# Editing a nanobody against Immunity protein 53

The target is Immunity protein 53 from Actinomycetes: MPDMPKAVIQPTRFDVSCLPLDDINALGFTVTVEYRGRDKWAVLNSRWCLSSTGEWDWESIPSEREDDWLATHRFDLETAKRLAMEAAPKMTCNGWTVADALASIQRRAEEAEDRG

The starting nanobody, numbered sequentially like the target, is: QVQLVESGGGLVQAGGSLRLSCAASGFTDDDFIMAWFRRAPGKEREFVAAILVKGGRTYYADSVKGRFTISRDHAKNTVSLQMNSLRPEDTAVYYCAATEDFGILIHHENSYDYWGQGTRVTVSA

Predicted structure:
Amino acid sequence: MPDMPKAVIQPTRFDVSCLPLDDINALGFTVTVEYRGRDKWAVLNSRWCLSSTGEWDWESIPSEREDDWLATHRFDLETAKRLAMEAAPKMTCNGWTVADALASIQRRAEEAEDRG
Amino acid sequence: QVQLVESGGGLVQAGGSLRLSCAASGFTDDDFIMAWFRRAPGKEREFVAAILVKGGRTYYADSVKGRFTISRDHAKNTVSLQMNSLRPEDTAVYYCAATEDFGILIHHENSYDYWGQGTRVTVSA
Repeated sequence: MPDMPKAVIQPTRFDVSCLPLDDINALGFTVTVEYRGRDKWAVLNSRWCLSSTGEWDWESIPSEREDDWLATHRFDLETAKRLAMEAAPKMTCNGWTVADALASIQRRAEEAEDRG
Repeated sequence: QVQLVESGGGLVQAGGSLRLSCAASGFTDDDFIMAWFRRAPGKEREFVAAILVKGGRTYYADSVKGRFTISRDHAKNTVSLQMNSLRPEDTAVYYCAATEDFGILIHHENSYDYWGQGTRVTVSA
């Protein structure tokens, strides 16, 4: 009997964060690794896209992206994961560091325990 | 150009309900955040609620959790704030705000690029 085709789980996005993803502040401190086709991945925070030189550039609409720009903003998966792991602890948002955001989580947790 | 227009404000007795709406135009896609802020007389603007329009995830200030619901109407490109169990301290001008940048502190007003003119809500005792 011929073998049935096999399904394969194919992840297309990884979220990299020092914060729990459900926290109110998580959006500002999450770095994502997103599949862009042909085994290439982007490293993102919102619409900000990480370059091969470590700069965050606003990612325009697809029709405006030139091949040279894509070459510096697309990575293989292992490189993209490494860059995201390195970037996440260094994120800042509205003047807050990761440490500030973690302190806010702890403070809110202590306040909830005092209520309950 | 992006424009936000609030509606639905008015006078209501404590314990009552109101539904605010924010109509958004000028965005090129639905990949943005919309939020409600409010300003009571003599106070600074404070966060009320936000929604990631594309994914539908919501956020609320502690003072309104369980009483207010933010939602989207996909067909009308609008975001609504259903306000139940209203209290006199909810009296304020309510503003709709939006941004295309997700790398923000969602409860900070400085995170938002676009603002509506405001709609007044008065909750009488």

All structures and binding effects here are computed predictions, not measurements.

## D101W

Problem: What is the predicted binding outcome of D101W in the binder's CDR3 loop?

Solution: A reduction. Asp101 hydrogen-bonds to the target's Ser46 and Trp48, while the mutant cannot be placed reliably. Bulky tryptophan probably cannot replace those bonds. The starting design remains the current lead.

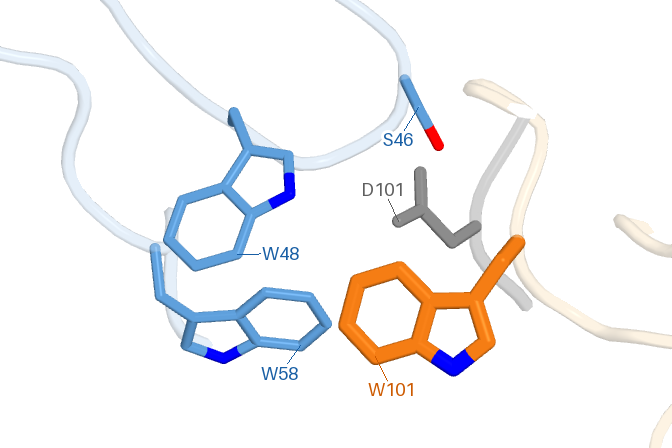
D101W near target Ser46, Trp48 and Trp58, with the old side chain gray, the new one orange and target residues blue. Here and below, any dashes link polar atoms that lie close in one sampled model; a bond that most other predictions lack is treated as absent in the text.

## Y59K, D101N and F102I

Problem: Is Y59K in CDR2, with D101N and F102I in CDR3, enhancing, neutral or detrimental to modelled affinity?

Solution: Strongly detrimental. In the current lead, Tyr59 rests against target Ile24 and Leu27, Asp101 bonds to target Ser46 and Trp48, and Phe102 also contacts Ser46. The mutant has no dependable binding geometry, and no single edit can be blamed.

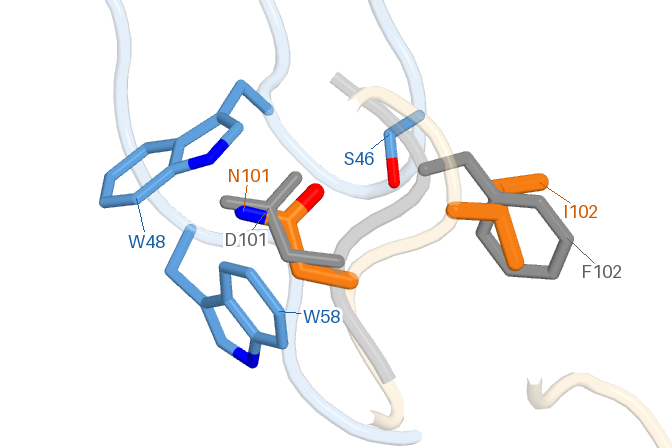
D101N and F102I overlaid on the earlier pose, near target Ser46, Trp48 and Trp58.

## D29M, R57W and Y59T

Problem: Is D29M in CDR1, with R57W and Y59T in CDR2, a predicted gain, loss or wash?

Solution: A loss. The edits remove the charges behind the salt bridges from Asp29 to target Arg47 and from Arg57 to target Asp22, along with the Tyr59 ring. Any of these may matter, and the mutant's placement is uncertain.

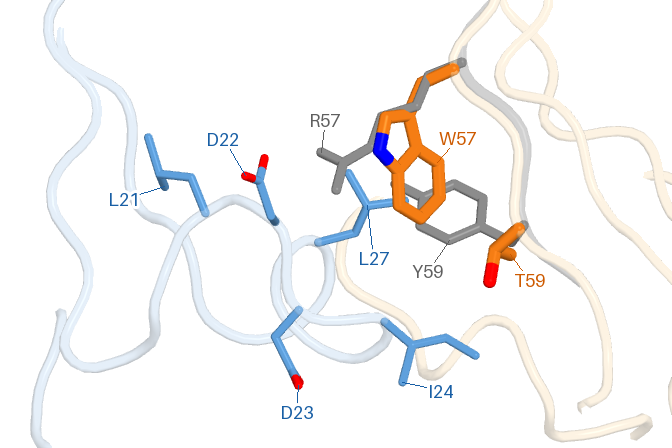
R57W and Y59T overlaid on the earlier pose, near target Leu21, Asp22, Ile24 and Leu27.

## D29N, Y59T and D101G

Problem: What is the expected net effect on binding when the current lead takes D29N, Y59T and D101G?

Solution: A large net loss. The binder gives up the charge facing target Arg47, the ring against target Ile24 and Leu27, and the side chain bonding to target Ser46 and Trp48. No reliable complex emerges, and the effects cannot be separated.

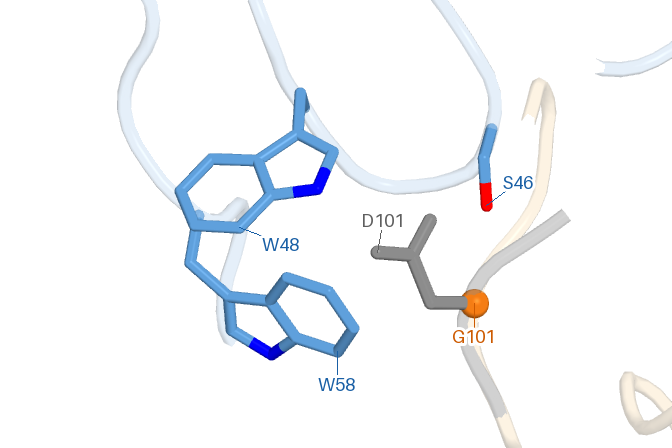
D101G overlaid on the earlier pose, near target Ser46, Trp48 and Trp58.

## R57S

Problem: What is the computed binding outcome of R57S alone?

Solution: A reduction. Binder Arg57 forms a salt bridge with target Asp22 and hydrogen-bonds to the target backbone at Leu21 and Asp22. Serine is uncharged and probably too short to substitute, though its contacts are unresolved.

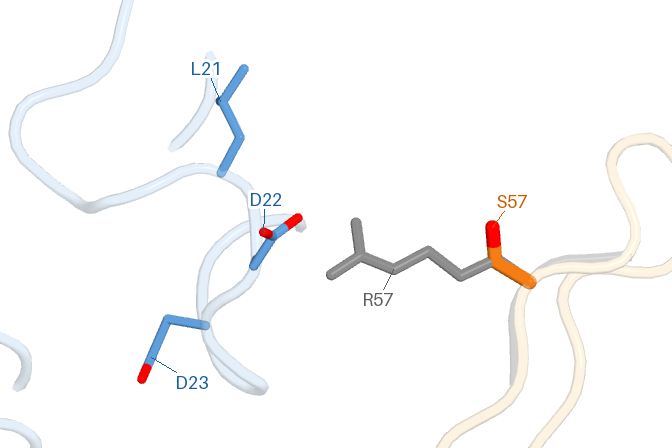
R57S overlaid on the earlier pose, near target Leu21, Asp22 and Asp23.

## F102T

Problem: How does F102T in CDR3 rate for predicted affinity: enhancing, neutral or detrimental?

Solution: Enhancing. Phe102 lies against target Ser46 and makes a backbone hydrogen bond to it. Threonine keeps that bond and adds one through its side chain, suggesting that a small hydroxyl suits this polar spot. This mutant becomes the current lead.

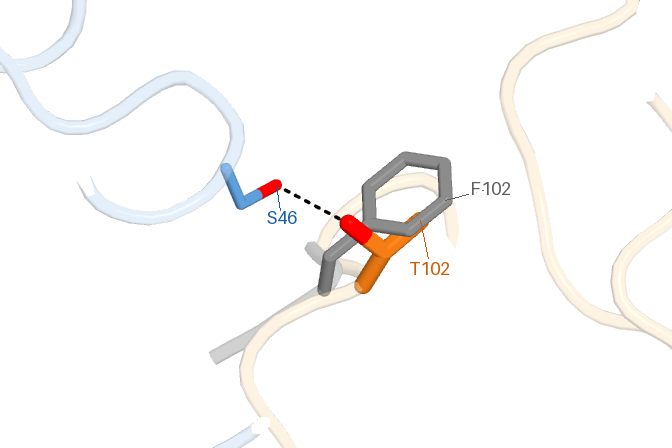
F102T beside target Ser46.

## I104Y

Problem: A quick check on I104Y in CDR3: modelled gain, loss or wash?

Solution: A heavy loss. Ile104 shares a backbone-to-backbone hydrogen bond with target Gly28, and the mutant finds no convincing fit. That bond alone does not explain a side-chain preference, but the larger ring may disturb the close approach.

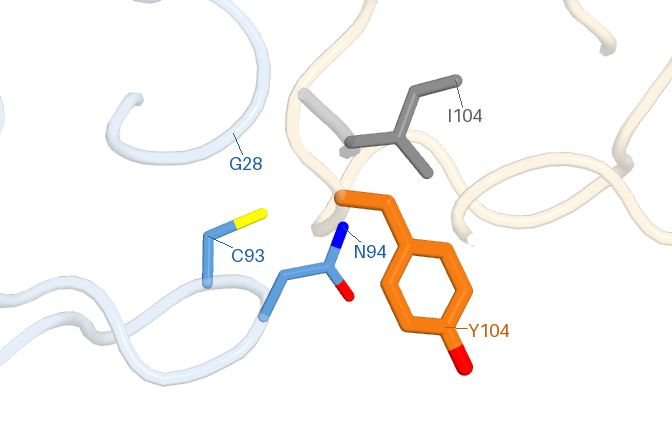
I104Y near target Gly28, Cys93 and Asn94.

## H108F

Problem: What net effect on binding is predicted when the current lead takes H108F in CDR3?

Solution: A net gain. His108 sits against target Trp96, while phenylalanine touches both Trp96 and target Asn94. Binder Tyr59 picks up contact with target Leu27, although binder Ser111 loses its hydrogen bond to Asn94. A nonpolar ring plausibly suits the tryptophan better. H108F joins F102T in the current lead.

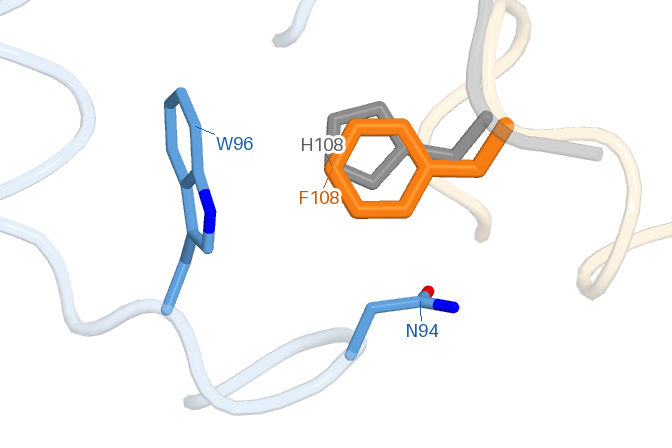
H108F beside target Asn94 and Trp96.

## L52E

Problem: What binding outcome is expected from L52E in CDR2?

Solution: A large reduction. Leu52 makes hydrophobic contact with target Leu27, and the glutamate mutant cannot be positioned with confidence. Burying a charge against leucine is probably costly.

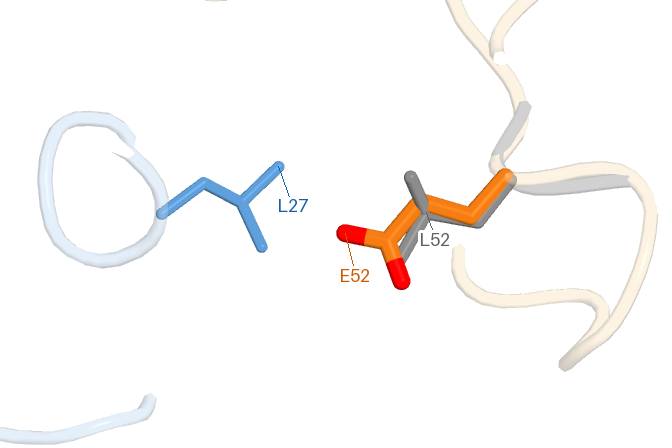
L52E overlaid on the earlier pose, beside target Leu27.

## T102E

Problem: Is T102E enhancing, neutral or detrimental to computed affinity?

Solution: Strongly detrimental. Glutamate keeps the backbone hydrogen bond to target Ser46 but loses threonine's side-chain bond. A new backbone bond from binder Leu105 to target Asn94 does not compensate. The long, charged side chain seems poorly matched here.

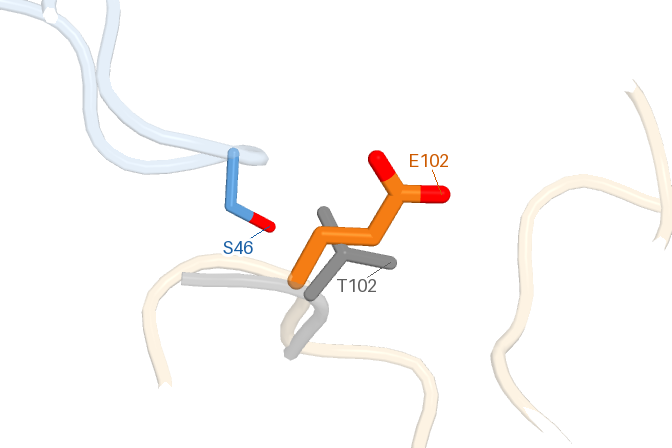
T102E beside target Ser46.

## L105V

Problem: Is L105V in CDR3 a gain, loss or wash for predicted binding?

Solution: A large loss. Leu105 nestles among target Asn25, Cys93, Asn94 and Trp96, whereas the mutant has no trustworthy placement. Valine is also hydrophobic, but may be too short to fill this space.

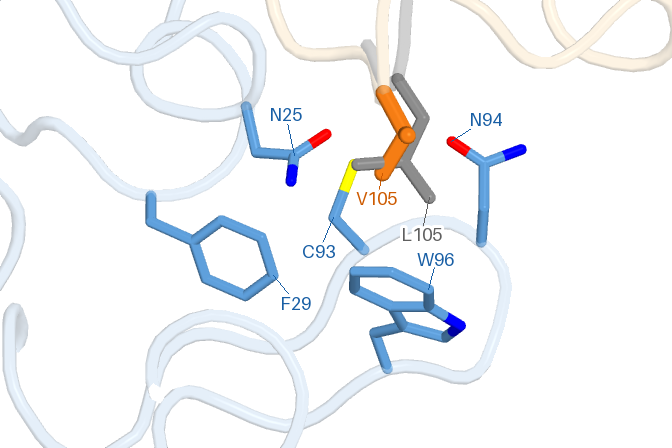
L105V among target Asn25, Phe29, Cys93, Asn94 and Trp96.

## E100Y, G103N and H107D

Problem: What is the net effect on modelled binding of E100Y, G103N and H107D, all in CDR3?

Solution: A net gain. Glu100 makes a backbone hydrogen bond to target Arg47, whereas Tyr100 lies against target Arg47 and Trp58. Gly103 only grazes the target, but Asn103 hydrogen-bonds to target Asn45 and the target backbone at Gly28 and Thr92. Asp107 settles against target Ile24, which His107 merely brushes.

Elsewhere, the binder's framework Phe47 meets target Ile24, Thr102 meets target Leu27, and Leu105 gains a backbone bond to target Asn94. Binder Arg57 loses its salt bridge and hydrogen bond with target Asp22, and binder Tyr59 leaves Leu27. The Asn103 bonds are a plausible contributor, but no edit is tested alone. All three enter the current lead.

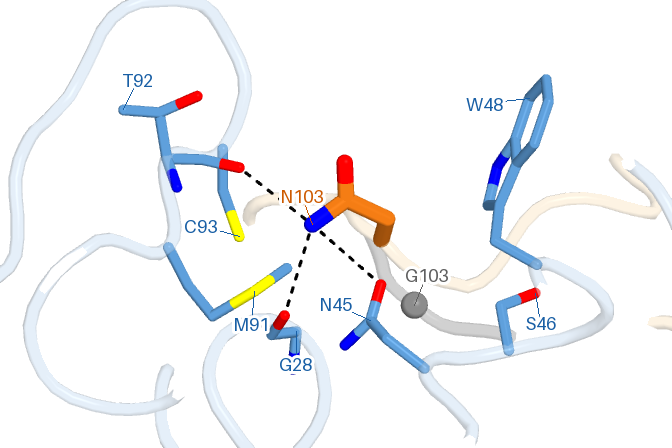
G103N among target residues including Gly28, Asn45 and Thr92.

## D29H, Y100Q and D107W

Problem: What is the predicted binding outcome of combining D29H, Y100Q and D107W?

Solution: A large reduction. His29 touches target Arg47 without the salt bridge, and Gln100 trades tyrosine's packing for a faint contact with target Ser46. Trp107 exchanges contact with target Ile24 for a hydrogen bond to target Asn25 and packing against target Trp96. Binder Asp31 loses its bond to Arg47, and binder Phe47 and Ile106 leave Ile24. Together, these losses apparently outweigh the new contacts.

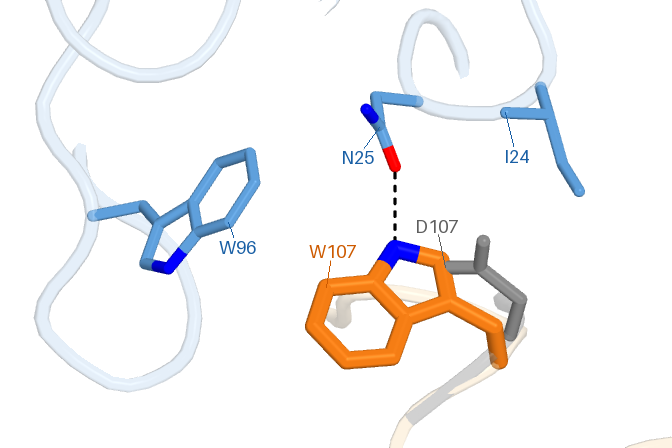
D107W near target Ile24, Asn25 and Trp96.

## I106L

Problem: Would you class I106L in CDR3 as enhancing, neutral or detrimental to expected affinity?

Solution: Detrimental. Ile106 contacts target Ile24 and Leu27, while leucine keeps only Ile24. Binder Asp101 also loses its hydrogen bond to target Trp48 and its contact with target Trp58. The different branching may shift the loop.

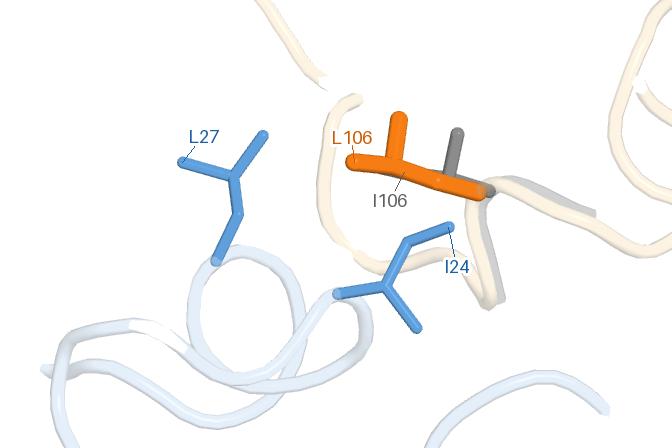
I106L beside target Ile24 and Leu27.

## T102N

Problem: A quick check on T102N: computed gain, loss or wash?

Solution: A loss. Asparagine retains contact with target Leu27 and the backbone bond to target Ser46, but its side chain rests against that serine without hydrogen-bonding. Polarity alone seems insufficient, and the placement of threonine's hydroxyl probably matters.

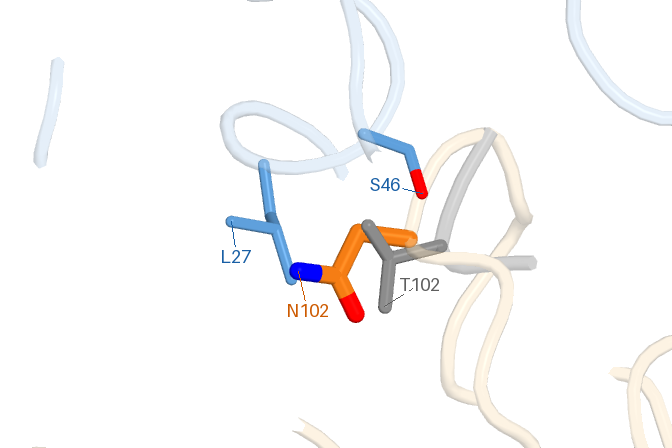
T102N beside target Leu27 and Ser46.

## G55N

Problem: What net effect on binding is predicted when the current lead takes G55N in CDR2?

Solution: Essentially none. Neither glycine nor asparagine holds a lasting contact with the target, which probably explains the tolerance. The current lead keeps Gly55.

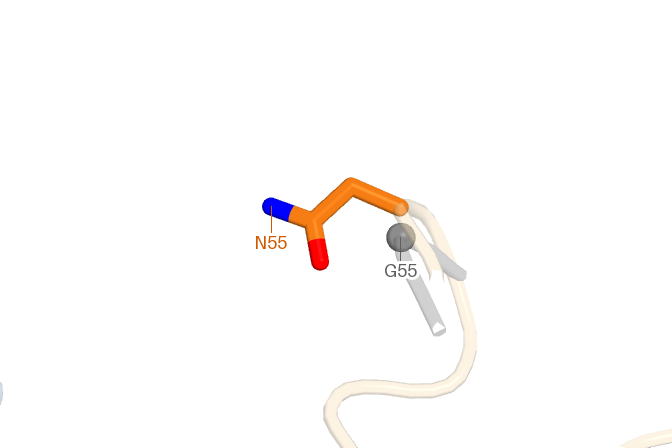
G55N, with no target residue close enough to draw.

## The resulting design

The best design carries E100Y, F102T, G103N, H107D and H108F. It is predicted to bind far better than the start, with moderate confidence in the modelled interface.

Its sequence is: QVQLVESGGGLVQAGGSLRLSCAASGFTDDDFIMAWFRRAPGKEREFVAAILVKGGRTYYADSVKGRFTISRDHAKNTVSLQMNSLRPEDTAVYYCAATYDTNILIDFENSYDYWGQGTRVTVSA

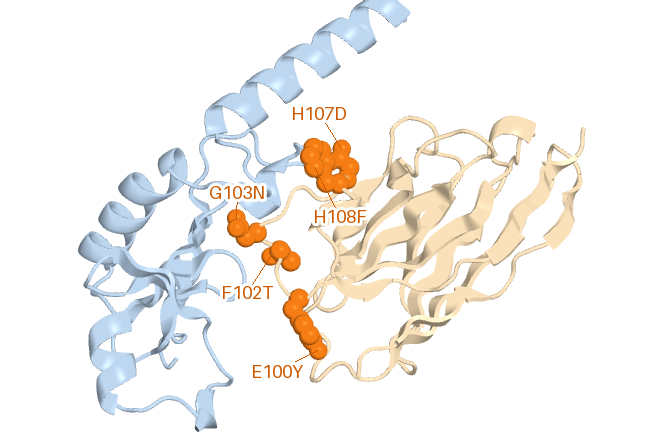
The final complex, with the target pale blue, the binder pale orange and side chains that differ from the start as orange spheres.

## What this target wants from a binder

The predictions favor an interface carried mainly by CDR3. Its polar side uses Asp101 to bond with target Ser46 and Trp48, and the small Thr102 hydroxyl to bond with Ser46. Aromatic Tyr100, hydrogen-bonding Asn103 and Asp107 are favored as a set.

The nonpolar contacts appear sensitive to shape. The models prefer binder Leu105 and Phe108 against target Trp96, Ile106 across target Ile24 and Leu27, and Leu52 against Leu27. They also favor binder Arg57 over serine. The binder's acidic Asp29 pairs with target Arg47 and its Tyr59 covers Ile24, though both are changed only alongside other edits.

The predictions argue against large aromatic rings at binder positions 101 and 104, glutamate at 52 or 102, and even the conservative-looking L105V, I106L and T102N.